User: A phenylalanine sits on a helix beside a methionine, the only aromatic residue in the site I am looking at. The target is an ArnR1-like winged helix-turn-helix domain-containing protein from a Candidatus Woesearchaeota archaeon, and the binder is a nanobody.

Target sequence: MTSLEGKDLELFCKTAKTIFKKGHLTFDAILRFIGSKNHRQDRKTLEKLHKLGLIVKHRTDTYELSSIGRMFSMDQCEWFKERK

Starting nanobody: QVQLVESGGGSAQPGGSLRLSCAVSGSTLNVSIMGWFRQAPGKQRELVARIYLIVNFTNYADSVKGRFTISRDNGWNTVYLQSNSLKPEDSAVYYCNVVDVKDGGRIDPEYWGQGTQVTVSS

Folding the sequences together gives this model.
Amino acid sequence: MTSLEGKDLELFCKTAKTIFKKGHLTFDAILRFIGSKNHRQDRKTLEKLHKLGLIVKHRTDTYELSSIGRMFSMDQCEWFKERK
Amino acid sequence: QVQLVESGGGSAQPGGSLRLSCAVSGSTLNVSIMGWFRQAPGKQRELVARIYLIVNFTNYADSVKGRFTISRDNGWNTVYLQSNSLKPEDSAVYYCNVVDVKDGGRIDPEYWGQGTQVTVSS
Repeated sequence: MTSLEGKDLELFCKTAKTIFKKGHLTFDAILRFIGSKNHRQDRKTLEKLHKLGLIVKHRTDTYELSSIGRMFSMDQCEWFKERK
Repeated sequence: QVQLVESGGGSAQPGGSLRLSCAVSGSTLNVSIMGWFRQAPGKQRELVARIYLIVNFTNYADSVKGRFTISRDNGWNTVYLQSNSLKPEDSAVYYCNVVDVKDGGRIDPEYWGQGTQVTVSS
């Protein structure tokens, strides 16, 4: 079992917010919208999120939140707590 | 077919403890979320505790933090709720919940137990 903490959790929350606002996106688009400073490293984290099942891939190489990802973002991400 | 069988409910005095169990059987479950909810008369069902197995994360309702602990049995499909320092406001029907993650998280069927009554005298 792999835990998601620290910078990886931070990146997940930014990713979830971006997908929530923009719809499903490629990794490159996600990295651009979250303002990634190290695309190579942050892309590896996005691949980890996919491997963990927090995001899921469409045929067009775009990604969206899985059911688990949506629930986890609601529990953990600050931007989600501002909603009613 | 997936079945959840709850046990361990009953009566307690304030400050007492109960250990609830939920045995999960049936078809193969992969990458599960396991949890406990409760519903008191006249109130909406509320989350008590949830564990996200793949990310090793546990979420508790504020009202039970520090008093309740969710856990599971390694190798068997059983989830537990250790409920300590019980209060009259903890009285409710407690429901076990499992989310079965299939096909990369695209299909996530939820399963519920029948409920077990917890009554804390006032």

Suppose R106->N goes into the binder's CDR3. What happens to binding?

Model: It probably weakens. Every structure and binding change here is computed by a model, not measured, and numbering runs sequentially along each chain rather than by an antibody scheme. Neither version is placed reliably on the target, so contacts cannot explain the loss. The starting design remains the incumbent, the best so far.

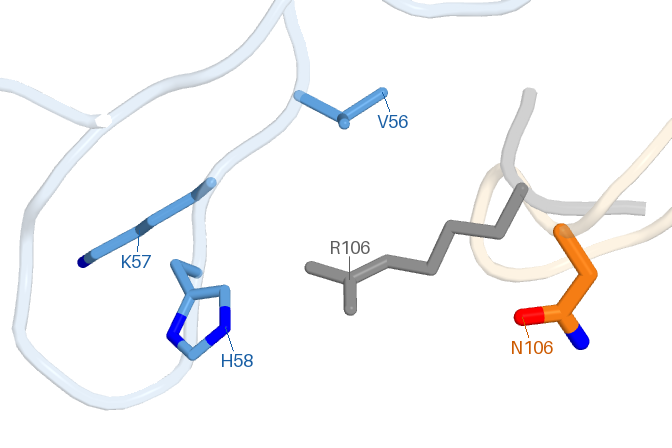
R106->N near target V56, K57 and H58, with the old side chain gray, the new one orange and target residues blue. In every panel, a dashed line is a polar contact in that particular model; some don't hold up in repeat predictions, and the text doesn't count them.

User: Is binding lower or higher after I54->R/R106->L/I107->S?

Model: Higher, by prediction, and this becomes the incumbent. A defined pose emerges: R54 in CDR2 rests on target L52, while in CDR3, L106 lies against target V56 and E64 and S107 grazes target S67. Leucine plausibly suits that valine better than arginine or asparagine does, but the three mutations share the credit.

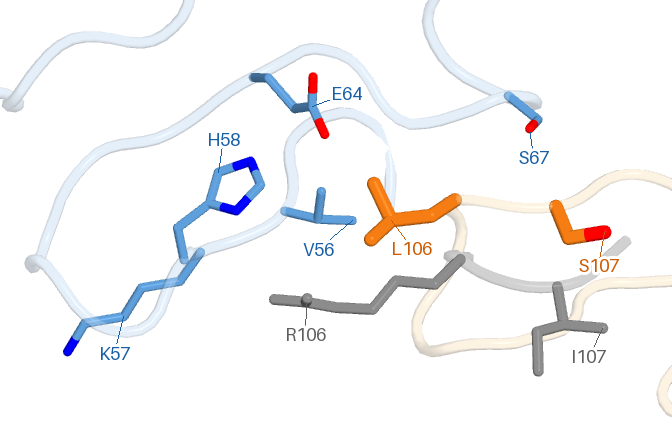
R106->L/I107->S with target V56, K57, H58, E64 and S67.

User: Before I put G105->E on the order sheet, does it hurt binding?

Model: Yes, predicted binding suffers, so glycine stays. This CDR3 residue hydrogen-bonds through its backbone to target S67, and with glutamate the pose becomes uncertain. The close approach may require glycine's small size or flexibility.

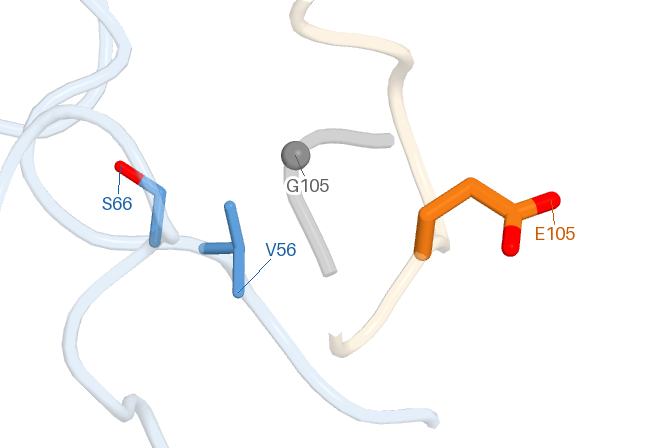
G105->E laid onto the earlier pose, near target V56 and S66.

User: Is F57->T expected to increase affinity?

Model: Yes, an increase is expected, and the mutation is kept. In CDR2, F57 leans on target F72 and Q76, whereas threonine touches only F72. Losing a contact does not itself explain a gain, though a smaller side chain may fit more easily against this helix.

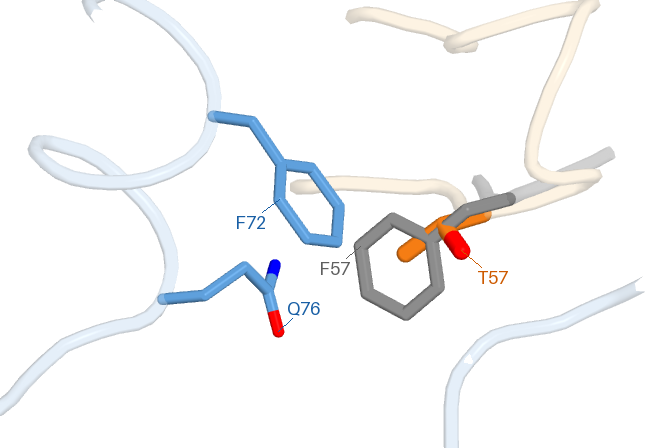
F57->T with target F72 and Q76.

User: What's the likely effect of R50->N?

Model: Likely a loss in binding, so the incumbent stands. R50 in CDR2 forms a salt bridge with target D75. Asparagine is shorter and uncharged, and the variant has no dependable pose, which suggests that the charge pair helps anchor the binder.

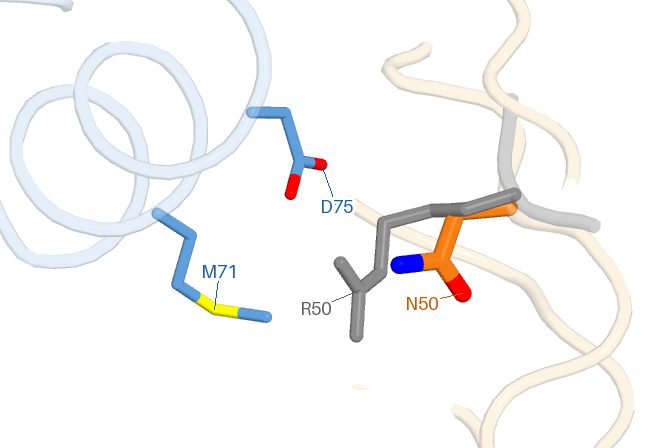
R50->N with target M71 and D75.

User: Suppose I introduce Y52->E/R54->I. What happens?

Model: Binding probably weakens sharply, and neither is kept. Y52 in CDR2 nestles against target M71, F72 and D75, hydrogen-bonding to D75 and the M71 backbone. R54 only brushes target T2 and K51 through G53. The variant loses its defined pose. Replacing a ring with a negative charge beside D75 is a plausible cause, although this step does not separate the mutations.

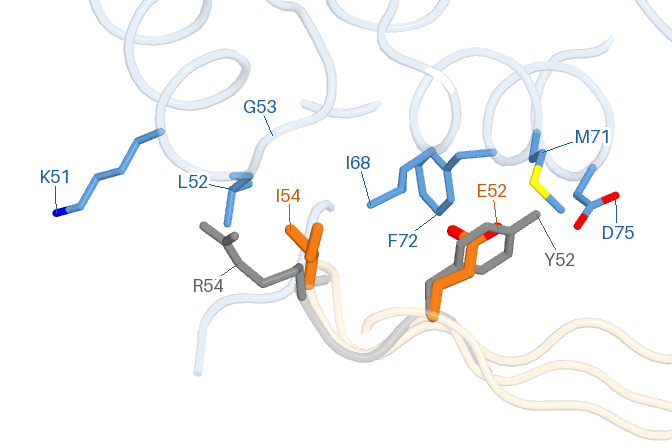
Y52->E/R54->I laid onto the earlier pose, with target K51, L52, M71, F72 and D75.

User: Is binding lower or higher after L29->D/M34->V/V55->T?

Model: Lower in the model, leaving the incumbent unchanged. Positions 29 and 34 in CDR1 have no lasting target contact before or after. V55 in CDR2 sits against target L52 and F72, and threonine against L4 and F72. A hydroxyl may be less welcome among those hydrophobic residues, but the CDR1 mutations could also act indirectly.

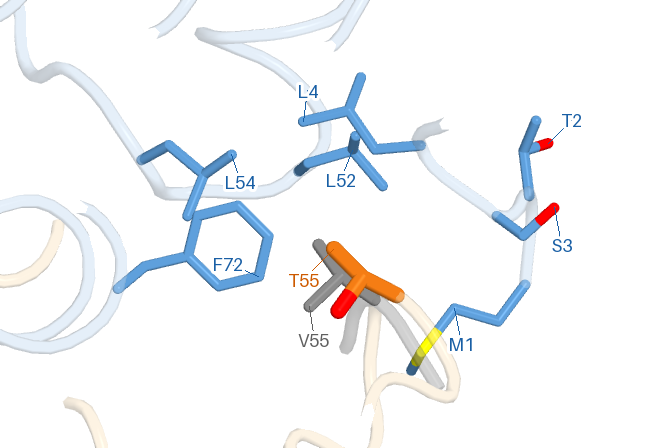
V55->T with target L4, L52, L54 and F72.

User: Before I order T58->P/V101->T/D108->H, does it hurt binding?

Model: No, it is predicted to help, and all three carry forward. In CDR3, H108 keeps the aspartate's contact with target S67 and also reaches I68, while position 101 lets go of I68. Position 58 in CDR2 skims target Q76 either way. Histidine's ring may cover the helix better, but its contribution is not isolated.

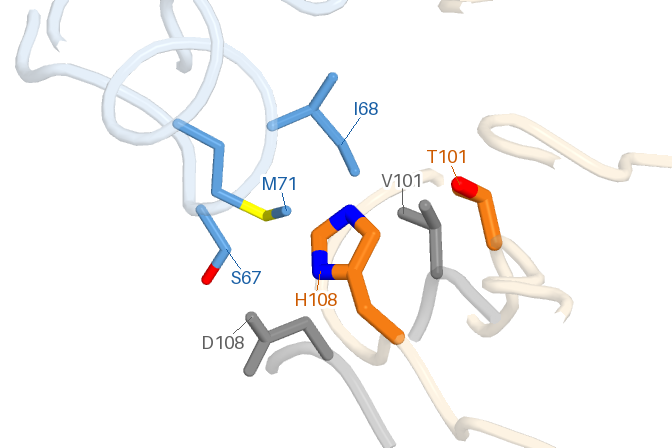
V101->T/D108->H with target S67, I68 and M71.

User: Is Y52->K/N56->K/V99->L expected to increase affinity?

Model: No, a large decrease is expected, so the set is dropped. In the incumbent, Y52 touches target I68, M71, F72 and D75, with hydrogen bonds to D75 and the helix backbone. N56 in CDR2 meets target M1, and V99 in CDR3 grazes I68. The variant cannot be placed reliably. Both sets that put a charge at position 52 fare badly, which points toward the tyrosine without proving it responsible.

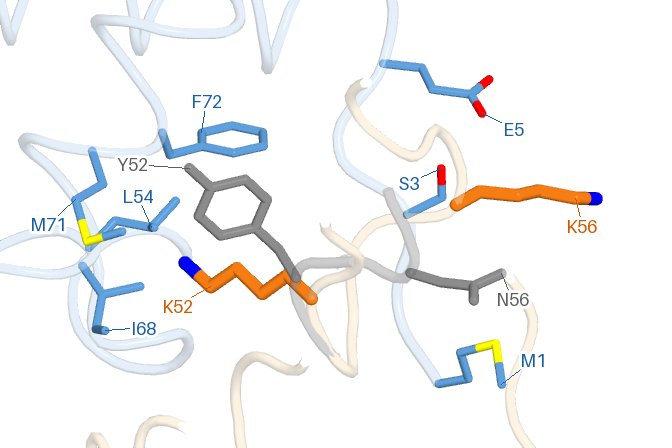
Y52->K/N56->K laid onto the earlier pose, with target M1, I68, M71 and F72.

User: What's the likely effect of V55->T alone?

Model: Likely a loss, so valine stays in the incumbent. It contacts target L4, L52 and F72, while threonine retains only F72. Binder R54 gains a hydrogen bond to the target K51 backbone, apparently too little to compensate. In this background, trading a methyl for a hydroxyl seems to cost hydrophobic packing.

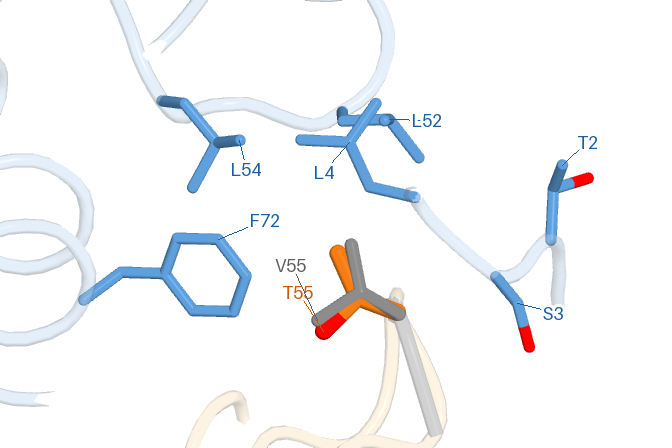
V55->T with target L4, L52, L54 and F72.

User: Suppose the binder takes R50->S/Y52->F/V55->F. What happens?

Model: Binding probably weakens greatly, and none is kept. The nanobody adopts a different pose. Position 50 trades its salt bridge with target D75 for a faint touch on I68. F52, lacking the hydroxyl, loses the tyrosine's hydrogen bonds and lies on target L52, L54 and F72. F55 meets target S3 and L52, leaving L4 and F72. Hydrophobic bulk seems a poor substitute for the polar links around D75.

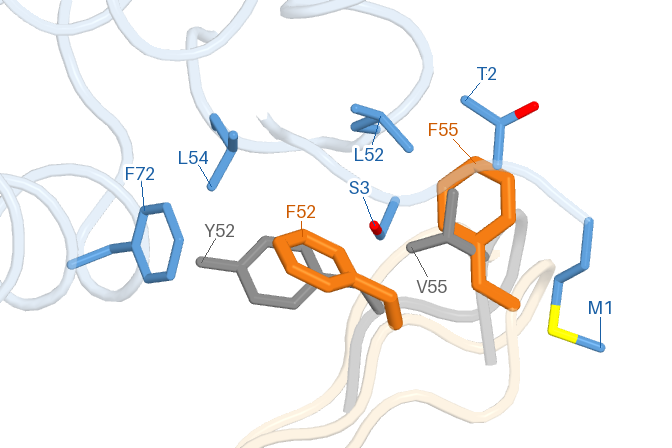
Y52->F/V55->F, with the old binder laid onto the new pose, near target S3, L52, L54 and F72.

User: Is binding lower or higher after L29->D/V55->T/P109->V?

Model: Higher, as computed, making this the incumbent. Neither position 29 nor 109 in CDR3 holds a target contact before or after, and T55 keeps target L52 and F72 but loses L4. Elsewhere, backbone hydrogen bonds form from R54 to target T2 and from G105 to target S67, and T101 takes over target I68 from H108. Since V55->T alone is predicted to hurt, context matters. Removing the proline may let CDR3 settle differently, but no step tests that separately.

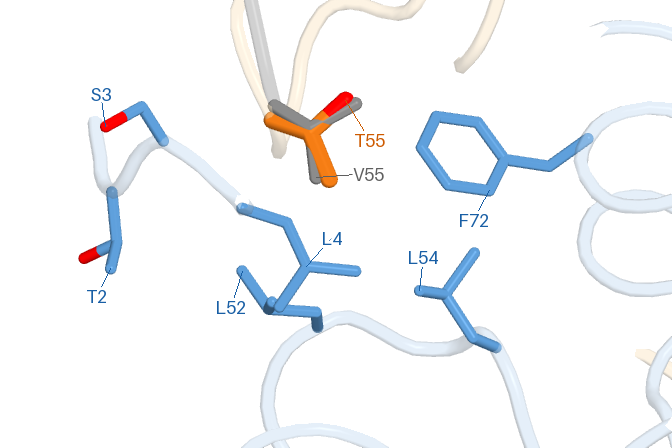
V55->T with target T2, L4, L52 and F72.

User: Before I order L53->S/R54->G/S107->T, does it hurt binding?

Model: Yes, modelled binding suffers badly, and the incumbent stands. R54 rests on target L52 and hydrogen-bonds to the backbones of T2 and K51, whereas glycine merely brushes T2 and L52. Neighboring position 53 loses a light touch on target M1. Position 107 still grazes target S67, to which L106 gains a backbone hydrogen bond. The loss therefore seems to lie mainly in CDR2.

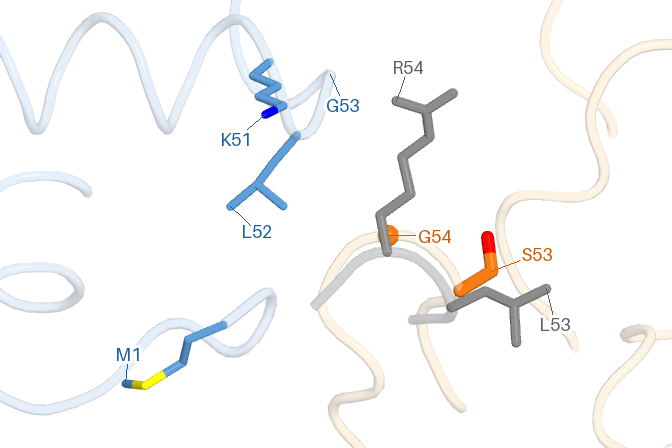
L53->S/R54->G with target M1, K51, L52 and G53.

User: Is S32->A/I33->V expected to increase affinity?

Model: Yes, a gain is expected, and both join the incumbent. These CDR1 positions stay against target I68. Position 33 gives up target M71, which binder R50 and V99 now contact. Trimming the pair may let neighbors close around the methionine.

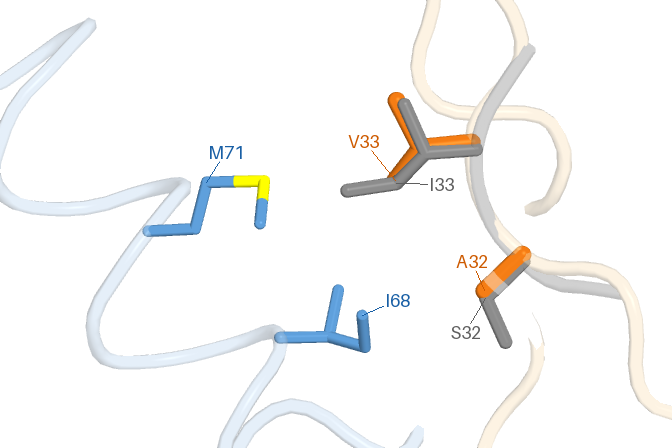
S32->A/I33->V with target I68 and M71.

User: What's the likely effect of S107->K?

Model: Likely no real change, so serine stays. Either residue only skims target S67, suggesting that lysine finds room but no useful partner.

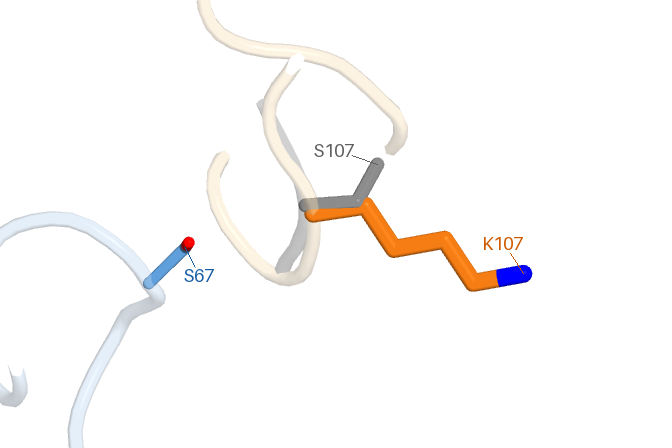
S107->K with target S67.

User: Suppose I introduce E110->D. What happens?

Model: Probably little change at all, and glutamate stays. Neither acid at this CDR3 position makes a lasting contact with the target.

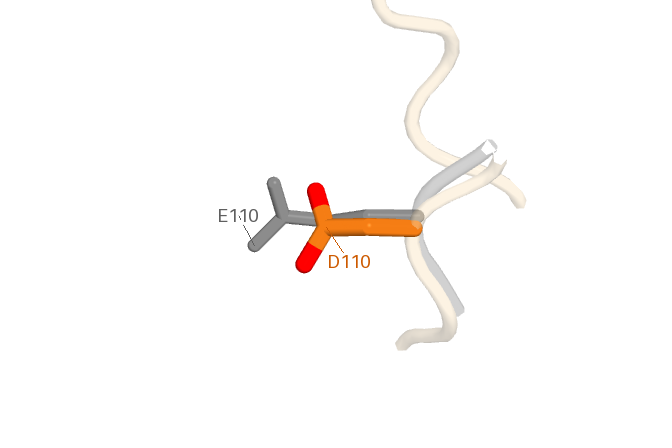
E110->D, with no target residue close enough to draw.

User: Which design comes out best overall?

Model: The incumbent carrying L29->D/S32->A/I33->V/I54->R/V55->T/F57->T/T58->P/V101->T/R106->L/I107->S/D108->H/P109->V. It is predicted to bind far better than the start, with a confidently modelled interface.

Final sequence: QVQLVESGGGSAQPGGSLRLSCAVSGSTDNVAVMGWFRQAPGKQRELVARIYLRTNTPNYADSVKGRFTISRDNGWNTVYLQSNSLKPEDSAVYYCNVVDTKDGGLSHVEYWGQGTQVTVSS

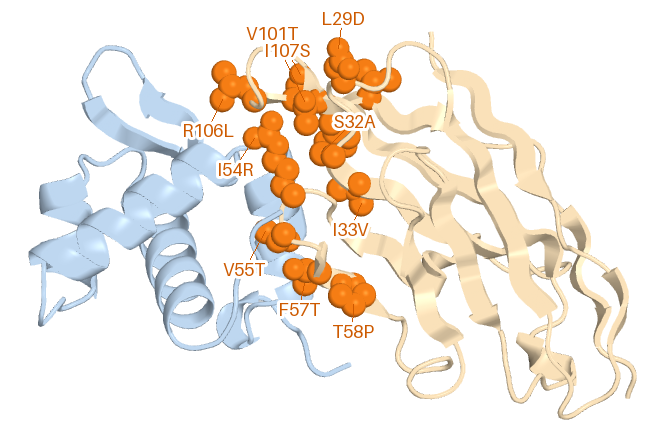
The whole final complex, with the target pale blue, the binder pale orange and side chains that differ from the start as orange spheres.

User: What does this target want from a binder?

Model: The predictions favor a polar anchor surrounded by compact packing. Target D75 takes a salt bridge from binder R50 and hydrogen bonds from Y52 and N59, while the tyrosine also lies against target I68, M71 and F72. Modest side chains surround it: A32, V33 and T101 on target I68, V99 on M71, and T57 on F72.

On one flank, they favor arginine at 54, reaching target L52 and the K51 backbone. On the other, they favor glycine at 105 and histidine at 108 against target S67, with leucine at 106 on target V56 and E64. Several of these arrive in groups, so their individual worth is uncertain, and the choice of valine or threonine at 55 depends on context.

The predictions disfavor asparagine at 50, glutamate at 105, a bulky ring at 57, and every tested combination that removes Y52 or R54.